A nanobody series against the Brevibacillus head-to-tail stopper

The target is the head-to-tail stopper from Brevibacillus: MPLVPMNNKITVYPALLDDEGNPKTDEWDRPVYGGPFSLRCRIQEKTKLVRAQTNQGGVHGVTSQEVVSSAQVLCDRLAPIGDQDRIEFTDELGRVHQYSPLAIEIKRNIGGKPILTEVAL

The starting nanobody, numbered sequentially along its chain, is: EVQLVESGGGLVQPGRSLTLSCAASGFTVYRSLMGWYRQAPGKQRELVAAIRIYGTDYADSVKGRFTISRDNAKNSIYLQMNSLRPEDTALYYCARVLQLESLDNAVWGQGTQVTVSS

Backbone model:
Amino acid sequence: MPLVPMNNKITVYPALLDDEGNPKTDEWDRPVYGGPFSLRCRIQEKTKLVRAQTNQGGVHGVTSQEVVSSAQVLCDRLAPIGDQDRIEFTDELGRVHQYSPLAIEIKRNIGGKPILTEVAL
Amino acid sequence: EVQLVESGGGLVQPGRSLTLSCAASGFTVYRSLMGWYRQAPGKQRELVAAIRIYGTDYADSVKGRFTISRDNAKNSIYLQMNSLRPEDTALYYCARVLQLESLDNAVWGQGTQVTVSS
Repeated sequence: MPLVPMNNKITVYPALLDDEGNPKTDEWDRPVYGGPFSLRCRIQEKTKLVRAQTNQGGVHGVTSQEVVSSAQVLCDRLAPIGDQDRIEFTDELGRVHQYSPLAIEIKRNIGGKPILTEVAL
Repeated sequence: EVQLVESGGGLVQPGRSLTLSCAASGFTVYRSLMGWYRQAPGKQRELVAAIRIYGTDYADSVKGRFTISRDNAKNSIYLQMNSLRPEDTALYYCARVLQLESLDNAVWGQGTQVTVSS
């Protein structure tokens, strides 16, 4: 039984990755995604400062920056969402919102059992 | 073609161990949410253990006795079952799932029988 009500649904476009773990790209250097799937979840509209990785050139390659997240997705226990995936959500007004995950965190109980996957958008 | 093939079931005495194997083809287990489920006669299929790149999860009844693992080179998952009890008797299934409590859109193997009896 989920810890919180899962009354929302998102569509996940899973990133396709090369052998080195980098996103596969098309001839226009855009990421390629696999077939989409839907997940039940809870969407919470809560402003939160989160640390997200960025790619920058030169010697330092990859850095972390604090960015503002305006929403979080909660999925029950373990969920098949990767940090390079694309997430879509249709709101009550029929508007489609597209997100890349800023951060993924697994919430655990005292015994270490995964209870929620939290995805900052 | 997406396919899961389980093996390793059998008849064992209480207190003994078994290792179940599940070989996958047509997709990569490393990037998937994979689980072992079991179904005893007259009961619903229940989650035993799950594995994802970010961690593992176990049913309370098997925690400490069973261990799920993954071998990326063989594109396989395993279930090490120690200290087996008669109540572990069931048909064990390997699955790729989208959510652990949902049977929709899951890919299932044919199952392998584990019987624990004196």

All structures and binding effects described here are model predictions, and experiments might show something different.

The first variant changes S to D at position 102, in CDR3, and ranks higher than the starting design. Serine and aspartate both only graze the target's R40, so no new contact accounts for the gain, although a negative charge near that arginine may be favorable. This variant becomes the template, the best design so far, on which further substitutions are made.

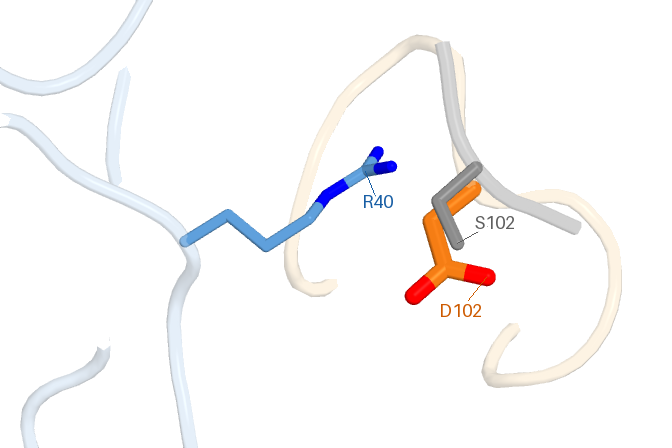
S to D at position 102 beside target R40, with the old side chain gray, the new one orange and target residues blue. Dashes in these pictures mark polar contacts in a single prediction; the text follows the consensus of the predictions, so the two can differ.

Changing D to Y at position 57, in CDR2, is predicted to weaken binding greatly. The aspartate forms salt bridges with the target's R77 and K113 and rests against its P114. With tyrosine, the model cannot place the nanobody reliably. A large neutral ring probably fits poorly where a small carboxylate sits between basic side chains. The template keeps D57.

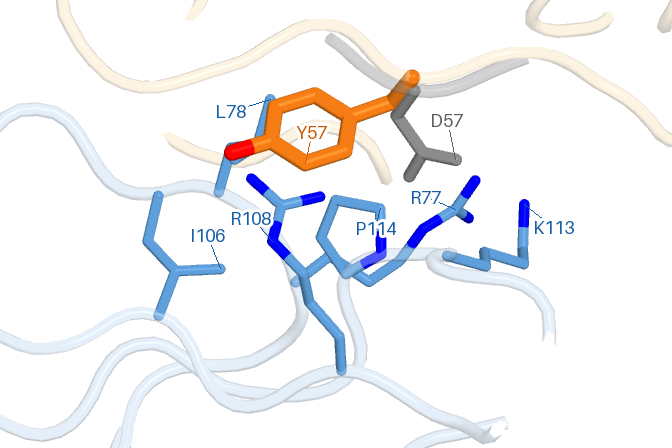
D to Y at position 57, overlaid on the earlier pose, with target R77, L78, K113 and P114.

With R to N at position 31, in CDR1, the nanobody is more likely to bind, by the model. Arginine lies against the target's L17; asparagine keeps that contact and adds a hydrogen bond to the backbone of target A15. Elsewhere, binder Y30 gains contact with target L17, binder L33 with target A79, and binder Y54 with target I104. The shorter, neutral side chain may let the loops settle closer. The substitution is carried forward.

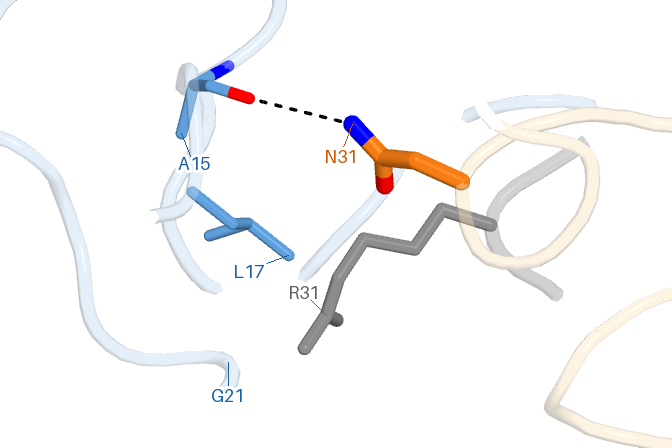
R to N at position 31, with target A15, L17 and G21.

The substitution of L to V at position 33, in CDR1, ranks far lower than the template. Leucine covers the target's L78, A79 and P80, a nonpolar stretch of loop, whereas the valine variant has no dependable pose. Valine is also hydrophobic, but it is shorter and branches nearer the backbone, so it may fail to reach this surface.

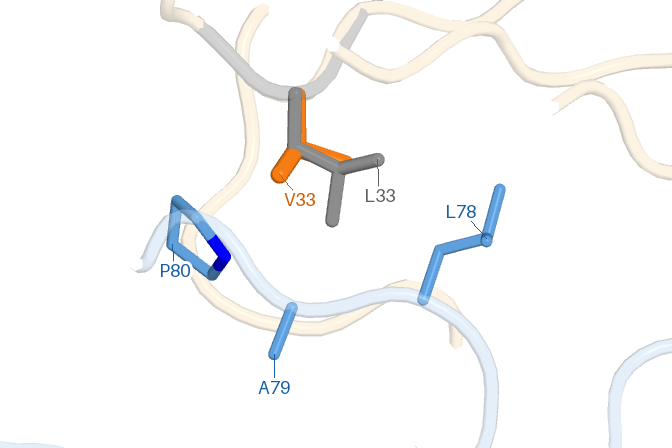
L to V at position 33, overlaid on the earlier pose, with target L78, A79 and P80.

A variant with L to S at position 98, in CDR3, underperforms badly in silico. Leucine leans on the ring of target F37, while serine only skims the target's F37, S38, L39 and P80. The likely cost is the loss of hydrophobic contact, which a small hydroxyl side chain cannot supply.

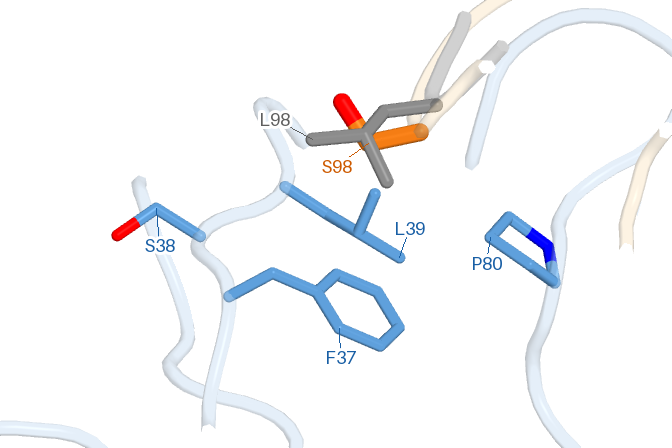
L to S at position 98, with target F37, S38, L39 and P80.

Changing L to M at position 33 makes the nanobody much less likely to bind, by the model. Methionine meets the same target residues as leucine, L78, A79 and P80, so the contacts do not explain the drop. Taken with the valine result, it suggests that this site depends on leucine's shape as well as its hydrophobicity.

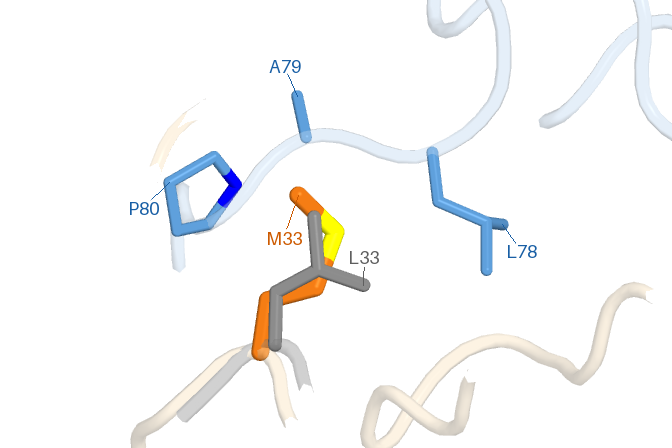
L to M at position 33, with target L78, A79 and P80.

The next variant combines R to N at position 52 with T to I at position 56, both in CDR2, and outperforms the template in silico. Binder R52 lies against target P80 and hydrogen-bonds to the target backbone at A79 and I81. Asparagine keeps the bond to A79 and rests on target L78 instead. Position 56 only brushes the target's L78, R108 and P114, before and after. Less charge and more nonpolar surface may suit this patch, but neither substitution is tested alone. Both enter the template.

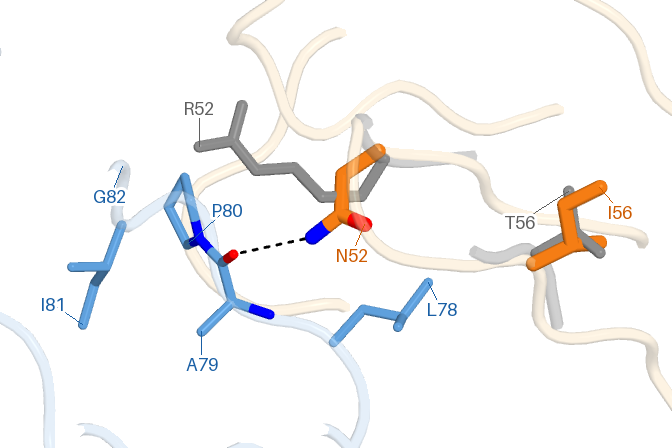
R to N at position 52 and T to I at position 56, with target residues L78 through G82.

Pairing N to D at position 52 with I to T at position 56 is predicted to weaken binding sharply. Binder D52 holds no stable contact, losing both target L78 and the backbone bond to target A79. Binder T56 makes a backbone hydrogen bond to target K113, but binder N31 and L33 lose their hold on target L17 and A79, respectively. Unlike asparagine or arginine, a charged aspartate side chain cannot donate a hydrogen bond to a backbone carbonyl. That is a plausible cause, though the return to threonine may contribute.

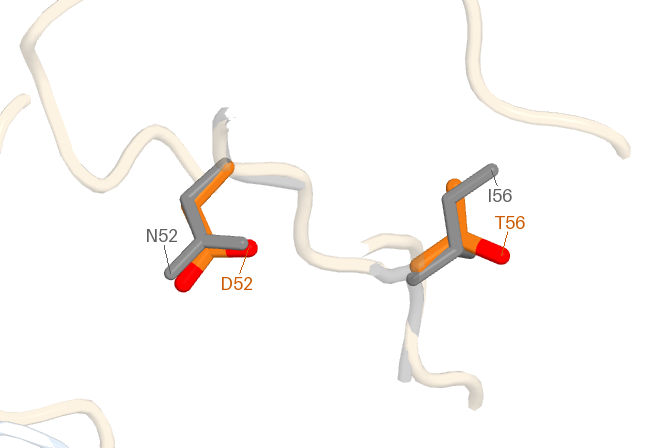
N to D at position 52 and I to T at position 56, with the old binder overlaid on the new pose.

Shortening E to D at position 101, in CDR3, leaves the ranking about the same. Glutamate forms a salt bridge with target R77, while aspartate pairs with target R40, and binder D57 also loses its bridge to R77. The charge pairs here seem able to rearrange at little cost. The template retains E101.

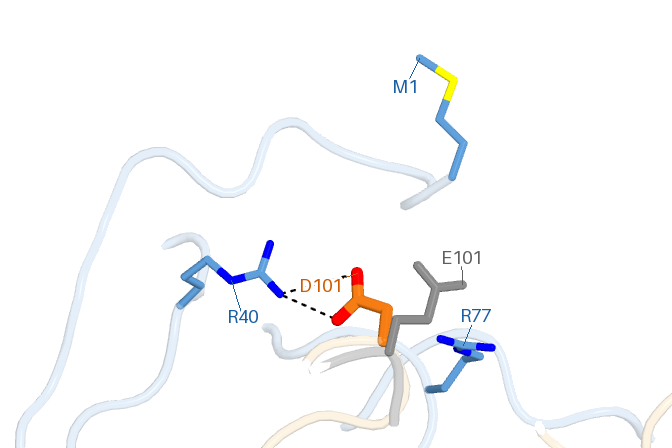
E to D at position 101, with target M1, R40 and R77.

The substitution of Y to F at position 54, in CDR2, has little predicted effect on binding. Removing the hydroxyl costs a hydrogen bond to the backbone of target D83, but the ring still lies on the target's I104 and I106. Contact with these nonpolar strand residues appears to matter more than the bond. The template is unchanged.

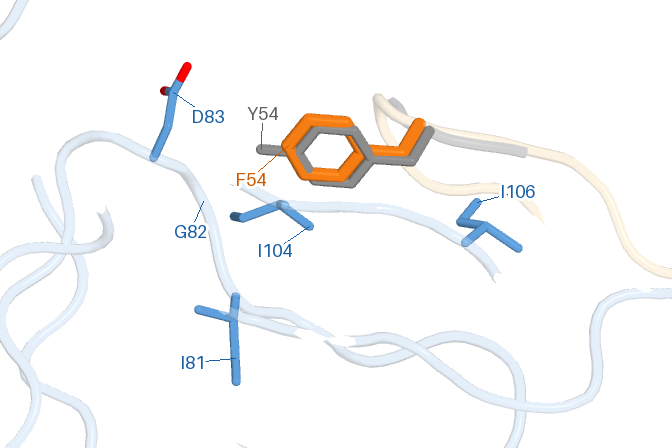
Y to F at position 54, with target D83, I104 and I106.

A variant with A to I at position 50 and I to L at position 56 ranks lower. Both CDR2 positions stay at the fringe of target L78. Around them, binder N52 and D57 lose contact with that leucine, and D57 loses its bridge to target R77. Binder E101 comes near the like charge of target D76, while binder D60 gains a bridge to target K113. The new side chains may nudge CDR2 out of its best fit, but their effects cannot be separated.

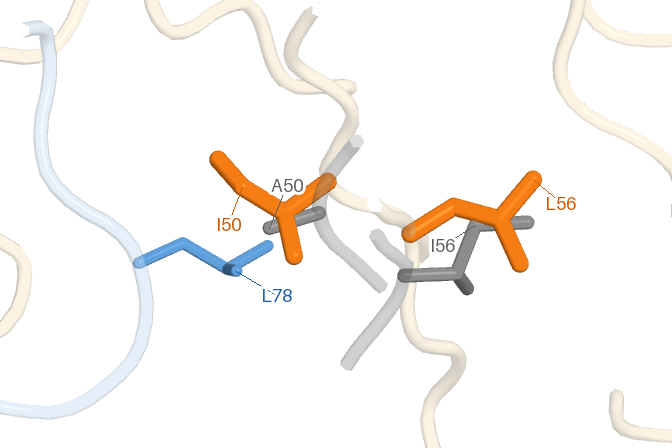
A to I at position 50 and I to L at position 56, with target L78.

Combining Y to F at position 54 with D to E at position 57 performs on a par with the template in silico. Phenylalanine again lacks the bond to target D83, and lies against the target's G82, I104 and I106. Glutamate preserves the salt bridges to target R77 and K113 and the contact with target P114, though it leaves target L78. Binder Q99 also loses contact with target L39. The longer acid appears tolerated, but neither substitution is adopted.

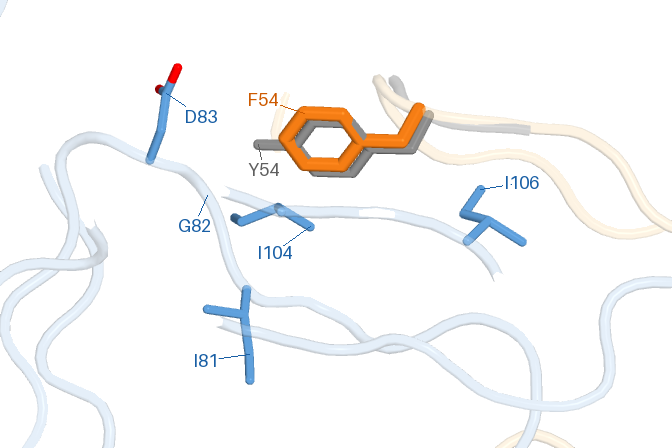
Y to F at position 54, with target G82, D83, I104 and I106.

With E to Q at position 101, the nanobody is about as likely to bind, by the model. The neutral amide gives up the salt bridge to target R77 and makes only glancing contact with that residue and target M1. As the aspartate variant also suggests, this bridge probably contributes little. The template stays as it is.

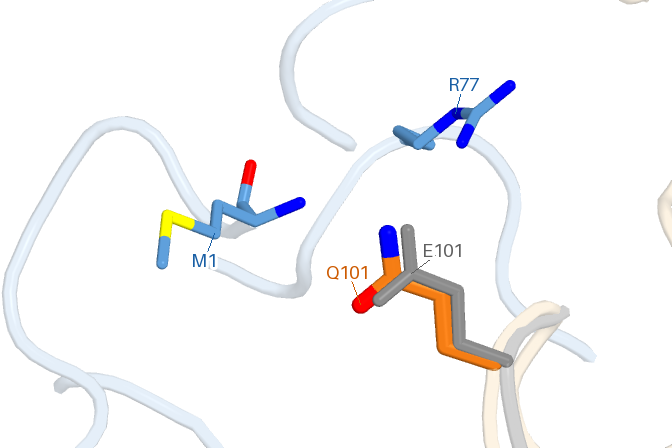
E to Q at position 101, with target M1 and R77.

Changing D to W at position 57 ranks far lower. Tryptophan forms neither of the salt bridges to target R77 and K113, and only grazes the target's R77 and L78. The nanobody shifts, so that binder N31 loses target L17, binder L33 loses target A79, and framework K63 loses its hydrogen bond to the backbone of target G111. As with tyrosine, a bulky aromatic group seems not to fit this site.

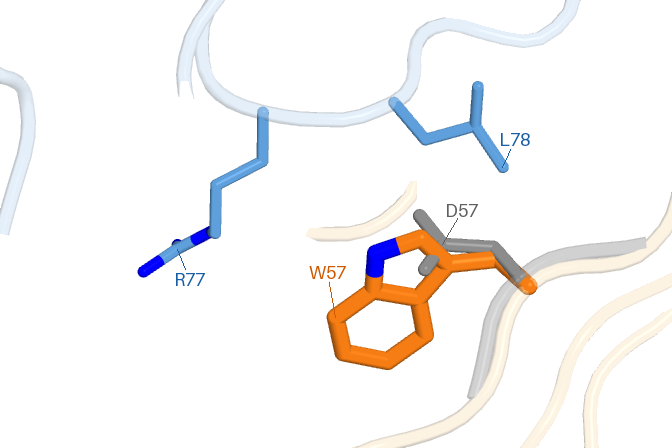
D to W at position 57, with the old binder overlaid on the new pose beside target R77 and L78.

The substitution of G to K at position 55, in CDR2, is predicted to weaken binding severely. Glycine sits just within reach of the target's L78 and R108, and with lysine no convincing complex emerges. A long cationic side chain could crowd the interface or repel R108, or the loop may need glycine's backbone freedom. The contacts do not distinguish these possibilities.

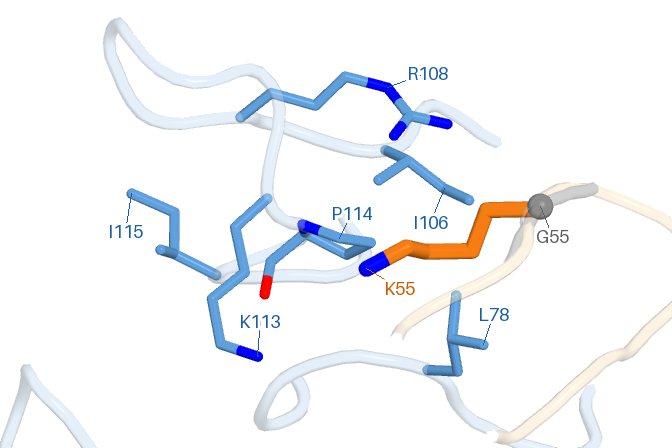
G to K at position 55, overlaid on the earlier pose, with target L78, I106, R108 and K113.

A variant carrying Y to R at position 54 and V to I at position 97 underperforms by a wide margin in silico. In the template, Y54 covers the target's I104 and I106 and bonds to the backbone of its D83, while V97, in CDR3, hardly reaches target P80. The variant has no trustworthy pose. Putting a charge in place of a ring over the isoleucines is a plausible penalty, but the added bulk at position 97 may share the blame.

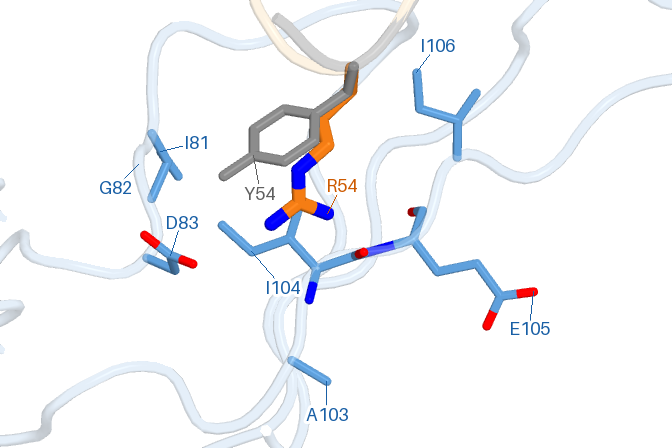
Y to R at position 54, overlaid on the earlier pose, with target D83, I104, E105 and I106.

Together, N to Y at position 52 and D to S at position 57 rank about level with the template. Tyrosine trades asparagine's contacts for a place along the target's A79, P80 and I81, with hydrogen bonds to the target backbone at I81 and G82. Serine keeps contact with target P114 but loses the salt bridges. Meanwhile, binder D60 pairs with target K113 and binder E101 settles against target R77. An acid at position 57 thus appears dispensable in this combination, perhaps because the new contacts compensate. The pair is not carried forward.

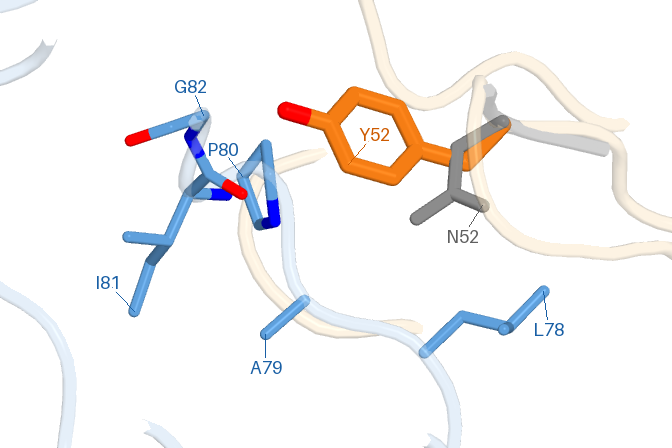
N to Y at position 52, with target residues L78 through G82.

Changing I to Q at position 51, in CDR2, leaves predicted binding essentially unchanged. Either residue has only marginal contact with target L78, and although binder N52 loses its own contact with that leucine, no clear penalty follows. The side chain at position 51 seems to play little part in recognition. The template keeps isoleucine.

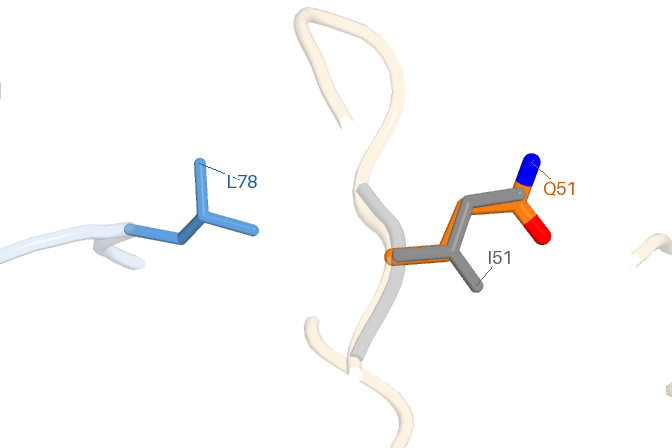
I to Q at position 51, with target L78.

With L to K at position 33 and G to L at position 55, the nanobody is far less likely to bind, by the model. The template's L33 covers the target's L78, A79 and P80, and its G55 lies near target L78 and R108; the variant cannot be placed with any certainty. Lysine brings charge to a nonpolar patch, and leucine adds bulk where there was no side chain. Both positions are sensitive to other single substitutions, so either change could be responsible.

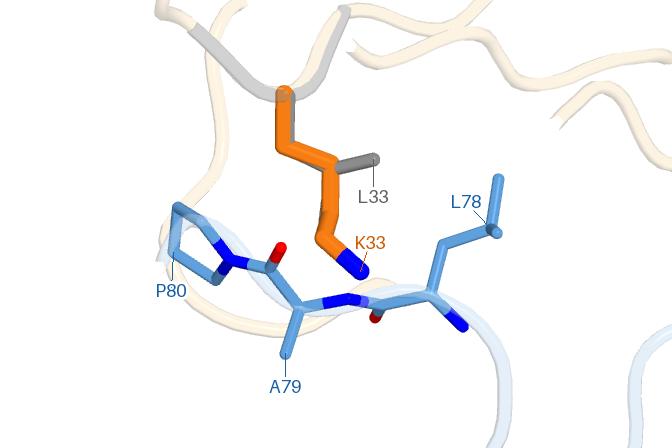
L to K at position 33, overlaid on the earlier pose, with target L78, A79 and P80.

The best design of the series carries R to N at position 31, R to N at position 52, T to I at position 56 and S to D at position 102. It ranks far higher than the start, and its interface is predicted with confidence. Its sequence is: EVQLVESGGGLVQPGRSLTLSCAASGFTVYNSLMGWYRQAPGKQRELVAAINIYGIDYADSVKGRFTISRDNAKNSIYLQMNSLRPEDTALYYCARVLQLEDLDNAVWGQGTQVTVSS

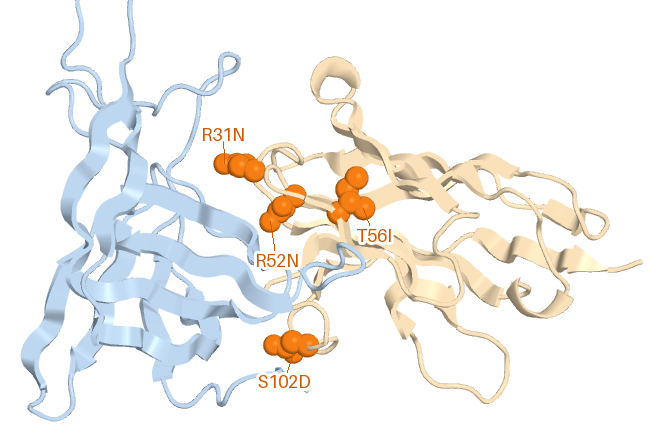
The whole final complex, with the target pale blue, the binder pale orange and side chains that differ from the start as orange spheres.

The predictions favor a binder that fits the target's nonpolar patches closely. This means leucine at position 33 against target L78, A79 and P80, leucine at position 98 against target F37, and tyrosine or phenylalanine at position 54 over target I104 and I106. They also favor asparagine at position 31 beside target L17, aspartate at position 102 near target R40, and a side chain at position 52 that can donate a hydrogen bond to the target's loop backbone, as asparagine does when paired with isoleucine at position 56.

At position 57, aspartate or glutamate suits the target's R77 and K113, although serine is tolerated alongside tyrosine at position 52. Positions 51 and 101 accept the substitutions tried. The predictions disfavor large aromatics at position 57, valine or methionine at position 33, serine at position 98, and lysine in place of glycine at position 55. On the less direct evidence of paired substitutions, they also argue against lysine at position 33, aspartate at position 52, arginine at position 54, and added bulk at positions 50 and 55.